The target is a DUF3077 domain-containing protein from Pseudomonas, or possibly one domain of it. Its binding site combines helical stretches near both ends of the chain with a short loop and the C-terminal tail.

Target sequence: MTTPSWNSLLPGHQSMKTMSADELGAVEQASGDYLAVLANGISGIGHMLACTASNSETGISSSAVTDIGWMLESLGVLISNLSDTRNSADFLLTEVKVGE

Starting antibody Fv: VH: DVQLQESGPSLVKPSQTLSLTCSVTGDSKTRGSWSWIRKFPGNRLEYMGYVNYDGDTYYNPSLKSRISITRDTSKNQYYLDLNSVTTEDTATYYCANLRREYWGQGTLVTVSA VL: DIVLTQSPATLSVTPGNSVSLSCRASQSVERKLHWYQQKSHESPRLLIKYVSQSLSGIPSRFRGRGRGTRFRLSINSVETEDFGMYFCQQGKELPWTFGGGTKLEIK

Computed backbone of the complex, before any changes:
Amino acid sequence: MTTPSWNSLLPGHQSMKTMSADELGAVEQASGDYLAVLANGISGIGHMLACTASNSETGISSSAVTDIGWMLESLGVLISNLSDTRNSADFLLTEVKVGE
Amino acid sequence: DVQLQESGPSLVKPSQTLSLTCSVTGDSKTRGSWSWIRKFPGNRLEYMGYVNYDGDTYYNPSLKSRISITRDTSKNQYYLDLNSVTTEDTATYYCANLRREYWGQGTLVTVSA
Amino acid sequence: DIVLTQSPATLSVTPGNSVSLSCRASQSVERKLHWYQQKSHESPRLLIKYVSQSLSGIPSRFRGRGRGTRFRLSINSVETEDFGMYFCQQGKELPWTFGGGTKLEIK
């Protein structure tokens, strides 16, 4: 059994070919919004890790670091896939106006 | 499974109007724009214009006074009219939905006296 | 109009070798640069959109890179089915424009 990936959970280029302009606009907007949230979140996690690592009075367990590491790896893949999804929606919207 | 087929005359005399039809068959619920592109002898490609699902058109300014792109949604057909042709309009003409990667086979139109 | 200049006009290559095709834009097209392949007696086929995003079914030996005004298409280990014309196309502003093409032919 293969491990599910972010790519299998997001609309692909082929499935998006049949979407309406409104649906493609929604995909483009949502993908862009989530990319911004993820970028800010990763920055926040990085700040917290730097603060925790600098504090000699508090420790972070190696299992917690490992868990965060796996999460960040998975989020990196998600960011890549969301960027591709947004670009595909934008590509398919070319020559079509979407309402705001 | 969308298929596009260009049809029309293969020979047109100078000063006449070149008229081509693009027939779309298969699952024709695809949205977006339907474009005309031509390929000149020597392999130069020129984007001519489009008509989209809502009926809006765009024409390349280099052709603006001569070109008309229209549609008949009941027949799922798209039309190119190019007025006042010269021998420089000799090319292979394609209809396409560029962003959904549907292309017709192309039709060669020769303009000569 | 944005002018796209492709070089070289012709590339002769022995199958198995790798090649790189160049496309230069007269002004920035950001990453809105796409690559098409056209074999003899066929319609153009979109290979790569937005510089580097391959379409479904495109072999991984095709890779694009670049941004702004300078772009390249690489084909690693050219196969006999790869011979034909390659065009870049900008999607930054209408009218869409194509490069003059690079012919990939057997050496």

The prefixes H: and L: mark the antibody's heavy and light chains, each numbered sequentially, and unprefixed residues belong to the target. Every structure here, and every verdict on whether an edit helps binding, is computed rather than measured.

## Methionine at H:100

What comes of changing H:Arg100 to Met? The variant scores below the starting design and has no reliable pose. The arginine, in CDR-H3, lies against Lys17 and Leu92 and hydrogen-bonds to both their backbones. Methionine is long but its side chain donates no hydrogen bonds, which probably explains the loss.

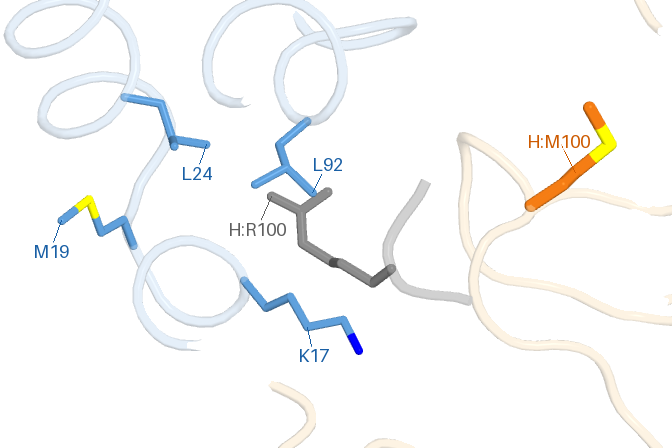
H:Arg100 to Met, overlaid on the earlier pose near Lys17 and Leu92, with the old side chain gray, the new one orange and target residues blue. These views use one predicted model apiece and draw its polar contacts as dashes; the text counts only contacts that most of the models share.

## Phenylalanine at L:49

How does L:Lys49 to Phe fare? It scores above the starting design and becomes the current lead. This framework position gives up a hydrogen bond to Ser88 but still touches His13, Ser88 and Phe91. A neutral ring plausibly suits those aromatic neighbours better than a charge. Nearby, L:Gln53 moves from Asn87 to Asp84, bonding to its backbone.

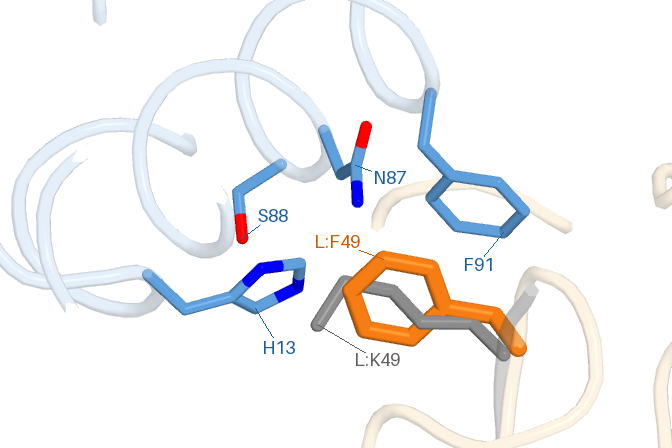
L:Lys49 to Phe beside His13, Asn87, Ser88 and Phe91.

## Threonine at H:52, proline at H:99

What if H:Asn52 to Thr accompanies H:Arg99 to Pro? The variant is far inferior by the score, and its placement is uncertain. The asparagine only grazes Glu95, whereas the arginine rests on Phe91 and Thr94. Proline may distort CDR-H3, though neither edit is tested alone.

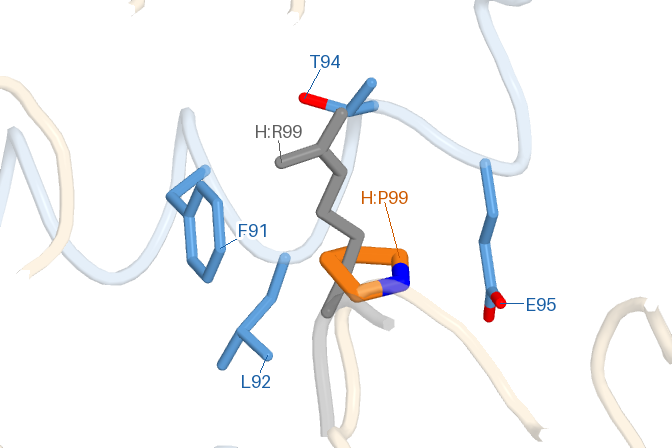
H:Arg99 to Pro with Phe91, Leu92, Thr94 and Glu95.

## Histidine at H:31, asparagine at H:99

Do H:Arg31 to His and H:Arg99 to Asn change the picture? The pair scores about level with the current lead, which stays. Histidine extends the CDR-H1 contact from Ser20 to Thr18 and Met19, and the asparagine forms hydrogen bonds with Glu95 and the Phe91 backbone. These gains may be offset by two lost bonds, H:Arg100 to the Leu92 backbone and H:Glu101 to His13.

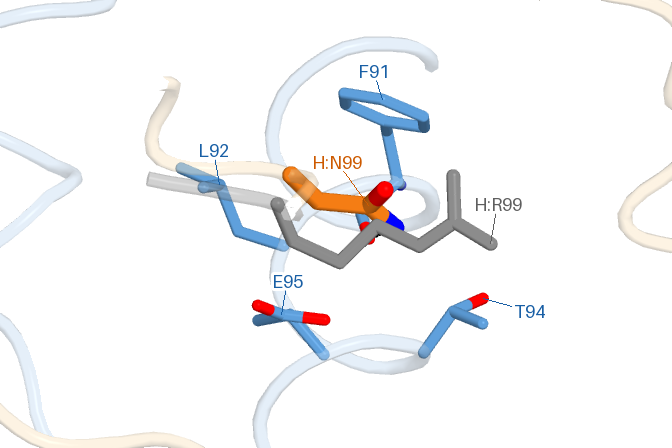
H:Arg99 to Asn among Phe91, Leu92, Thr94 and Glu95.

## Arginine at H:33, histidine at L:50

Where do H:Ser33 to Arg and L:Tyr50 to His leave the design? It scores far below the current lead, with no dependable pose. The serine hydrogen-bonds to Glu95, while the tyrosine bonds to Asp90 and covers Asn87 and Phe91. Arginine may be too bulky despite its complementary charge, or histidine too short.

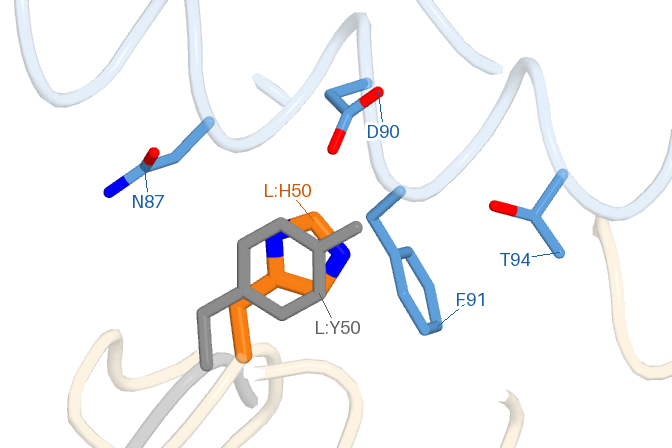
L:Tyr50 to His near Asn87, Asp90 and Phe91.

## Leucine at H:32

What does H:Gly32 to Leu do? By the score it is inferior to the current lead. Glycine just brushes Val96, and leucine finds no stable contact. The pose shifts, adding contacts with Met19 and Ser20 but breaking the bonds from H:Arg100 to Leu92 and H:Glu101 to His13. CDR-H1 may not accommodate a side chain here.

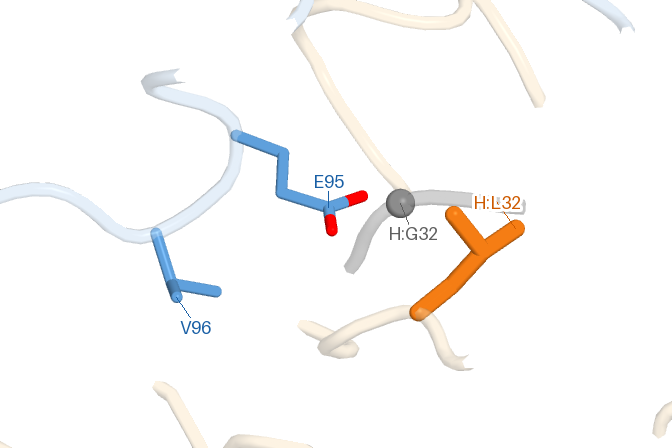
H:Gly32 to Leu with Glu95 and Val96.

## Lysine at L:49, valine at L:55

What follows from L:Phe49 to Lys together with L:Leu55 to Val? The variant scores far below the current lead and cannot be placed with confidence. Both replaced residues contact His13, and the ring also meets Ser88 and Phe91. Since the starting design holds a pose with this lysine, the shorter valine probably contributes.

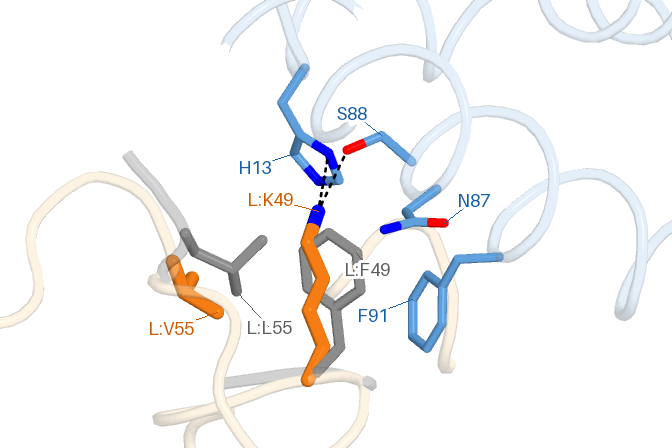
L:Phe49 to Lys and L:Leu55 to Val around His13, Ser88 and Phe91.

## Glutamate at H:32

How does H:Gly32 to Glu compare? It scores below the current lead. Like leucine, glutamate makes no lasting contact. H:Lys29 reaches Thr18, but H:Arg99 leaves Thr94 and H:Arg100 trades Leu92 for the Met19 backbone. Similar results from a hydrophobic and an acidic residue suggest that glycine's small size or flexibility matters.

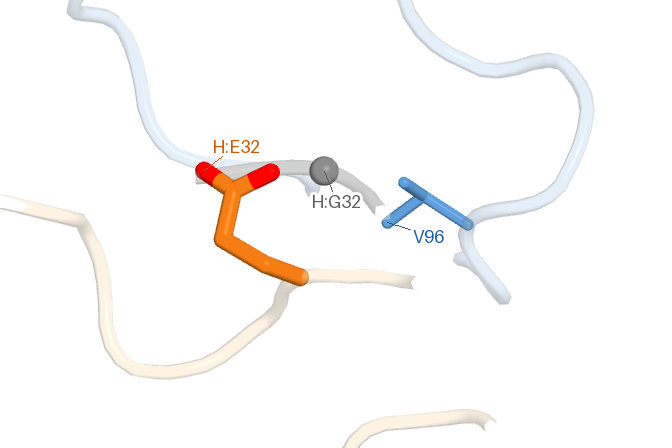
H:Gly32 to Glu near Val96.

## Glutamine at L:50, serine at L:55

And L:Tyr50 to Gln with L:Leu55 to Ser? This combination is far inferior by the score and yields no trustworthy pose. CDR-L2 gives up both the ring against Asn87, Asp90 and Phe91 and the leucine against His13. Smaller polar residues probably cover this surface poorly, though their separate effects are unknown.

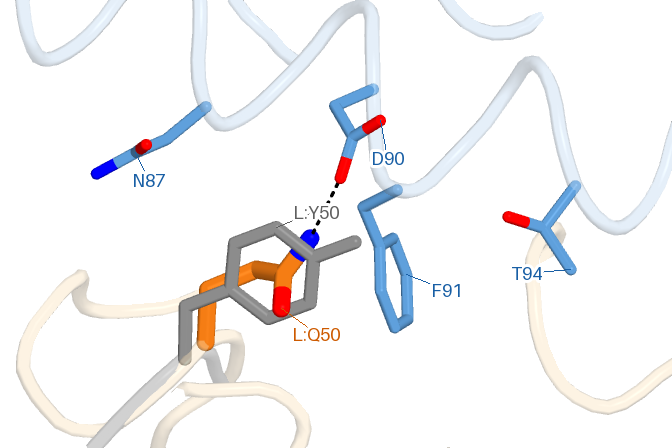
L:Tyr50 to Gln near Asn87, Asp90 and Phe91.

## Tryptophan at L:49

What happens with L:Phe49 to Trp? The variant scores far below the current lead, and no convincing pose emerges. The space between His13, Ser88 and Phe91 accepts lysine and favors phenylalanine, so the larger double ring likely overfills it.

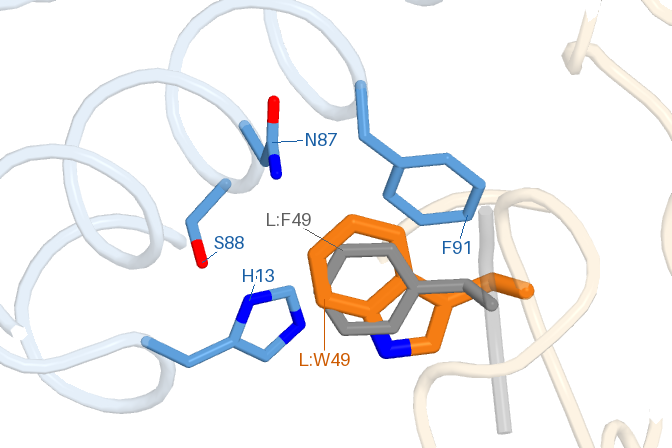
L:Phe49 to Trp beside His13, Ser88 and Phe91.

## Proline at H:33, methionine at H:100

What results when H:Ser33 to Pro joins H:Arg100 to Met? The pair scores below the current lead. In a shifted pose, proline touches Glu95 and Val98 without serine's hydrogen bond, while H:Asn97 and H:Leu98 bond to Glu95 instead. Methionine keeps none of arginine's contacts with Lys17 and Leu92, a loss the new bonds apparently cannot repay.

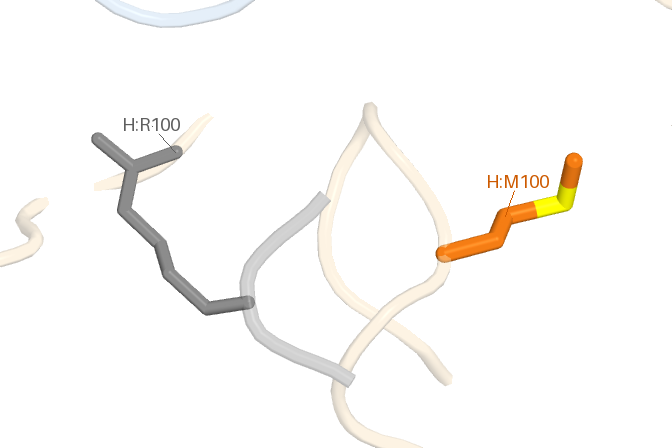
H:Arg100 to Met, with the old binder overlaid on the new pose and no target residue close enough to draw.

## Phenylalanine at H:99, glutamate at H:100

How do H:Arg99 to Phe and H:Arg100 to Glu perform? Together they score far below the current lead, leaving the pose unresolved. A ring could suit Phe91, but glutamate's side chain cannot donate hydrogen bonds to backbone carbonyls at Lys17 and Leu92. Glutamate is the likelier cause, although the pairing leaves that open.

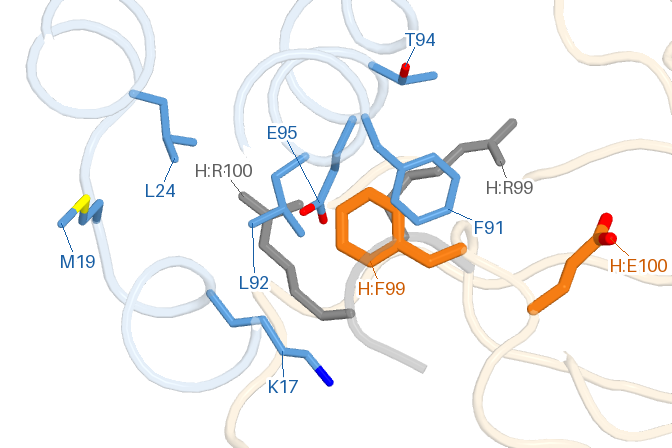
H:Arg99 to Phe and H:Arg100 to Glu with Lys17, Phe91, Leu92 and Thr94.

## Tyrosine at H:99, glutamate at L:56

What is the effect of H:Arg99 to Tyr plus L:Ser56 to Glu? The variant is superior by the score, and both edits pass into the current lead. Tyrosine retains Phe91 and Thr94 and adds Glu95, perhaps because its broad ring covers more surface. Elsewhere, H:Lys29 meets Thr18. L:56 hardly reaches Gln14 before or after, so the contacts point toward tyrosine without isolating it.

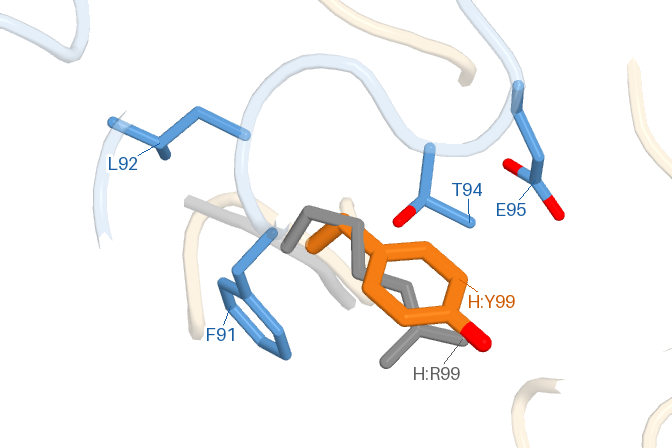
H:Arg99 to Tyr among Phe91, Thr94 and Glu95.

## Asparagine at H:50, tyrosine at H:52

What about H:Tyr50 to Asn with H:Asn52 to Tyr? This CDR-H2 swap scores above the current lead and replaces it. Where the old tyrosine only skims Glu95, asparagine hydrogen-bonds to it. H:52, previously without a steady contact, now lays a ring against Glu95 and Lys97. H:Arg31 also gains bonds to the backbones of Thr18 and Glu100. Each edit seems to position a useful group, so neither gets sole credit.

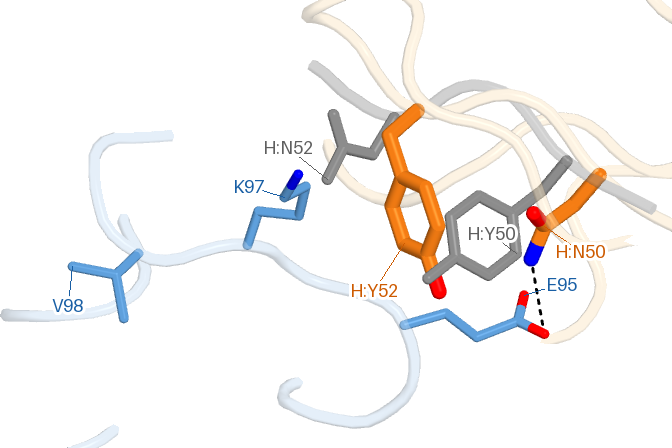
H:Tyr50 to Asn and H:Asn52 to Tyr beside Glu95, Lys97 and Val98.

## Aspartate at H:99, tyrosine at H:100

Where does H:Tyr99 to Asp with H:Arg100 to Tyr land? It scores far below the current lead. Aspartate leaves Phe91 and Thr94 for Leu92 and Glu95, bonding to the latter's backbone but possibly bringing like charges together. The new tyrosine holds Lys17 and loses Leu92. H:Arg31 moves from Thr18 to the Met19 and Leu92 backbones, apparently without compensating.

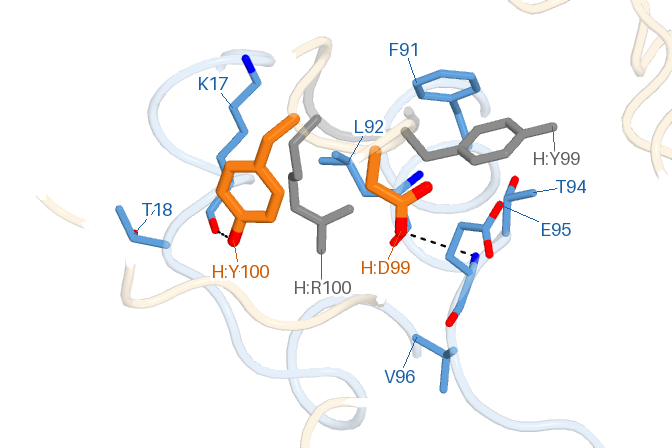
H:Tyr99 to Asp and H:Arg100 to Tyr with Lys17, Phe91, Leu92 and Glu95.

## Glutamine at H:53, isoleucine at H:100

How do H:Tyr53 to Gln and H:Arg100 to Ile turn out? The variant is inferior to the current lead by the score. Glutamine loses the ring's contacts with Lys97 and Glu100. Isoleucine stays against Lys17, bonding through its own backbone, but drops Leu92 and the side-chain hydrogen bonds. Either loss could account for the result.

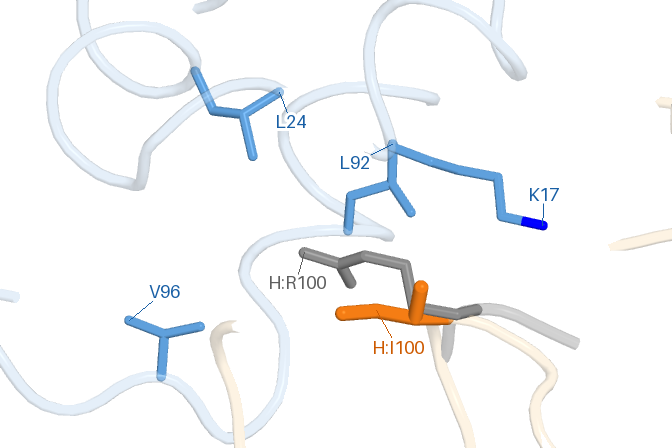
H:Arg100 to Ile with Lys17, Leu24, Leu92 and Val96.

## What the target asks of a binder

The best design carries L:Lys49 to Phe, L:Ser56 to Glu, H:Tyr50 to Asn, H:Asn52 to Tyr and H:Arg99 to Tyr. It scores far above the starting design, and its predicted interface is moderately confident.

Final sequence: VH: DVQLQESGPSLVKPSQTLSLTCSVTGDSKTRGSWSWIRKFPGNRLEYMGNVYYDGDTYYNPSLKSRISITRDTSKNQYYLDLNSVTTEDTATYYCANLYREYWGQGTLVTVSA VL: DIVLTQSPATLSVTPGNSVSLSCRASQSVERKLHWYQQKSHESPRLLIFYVSQSLEGIPSRFRGRGRGTRFRLSINSVETEDFGMYFCQQGKELPWTFGGGTKLEIK

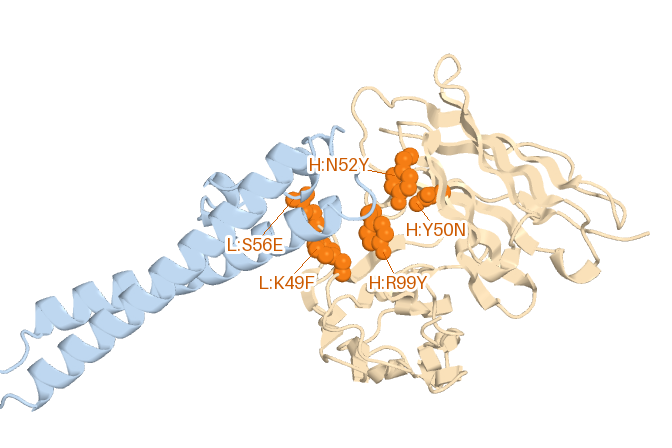
The final complex, with the target pale blue, the binder pale orange and side chains that differ from the start as orange spheres.

The predictions favor surrounding Phe91 with rings and hydrophobic side chains: L:Phe49, L:Tyr50, H:Tyr99, L:His34 and L:Leu46. L:Leu55 adds cover at His13. Glu95 draws hydrogen bonds from H:Ser33, H:Tyr47, H:Asn50 and L:Trp96, while Lys97 is met by the rings of H:Tyr52 and H:Tyr53 and by salt bridges from H:Asp54 and H:Asp56.

They also favor arginine at H:100, a long hydrogen-bond donor spanning Lys17 and Leu92, since every variant replacing it scores lower. Its neighbour H:Glu101 pairs with Lys17 and bonds to His13.

The clearest things to avoid, each tested alone, are methionine at H:100, leucine or glutamate at H:32, and tryptophan at L:49. Replacing H:Ser33, H:Tyr53, L:Tyr50 or L:Leu55, or putting proline or aspartate at H:99, also looks unfavorable in the predictions, though that evidence comes only from paired edits.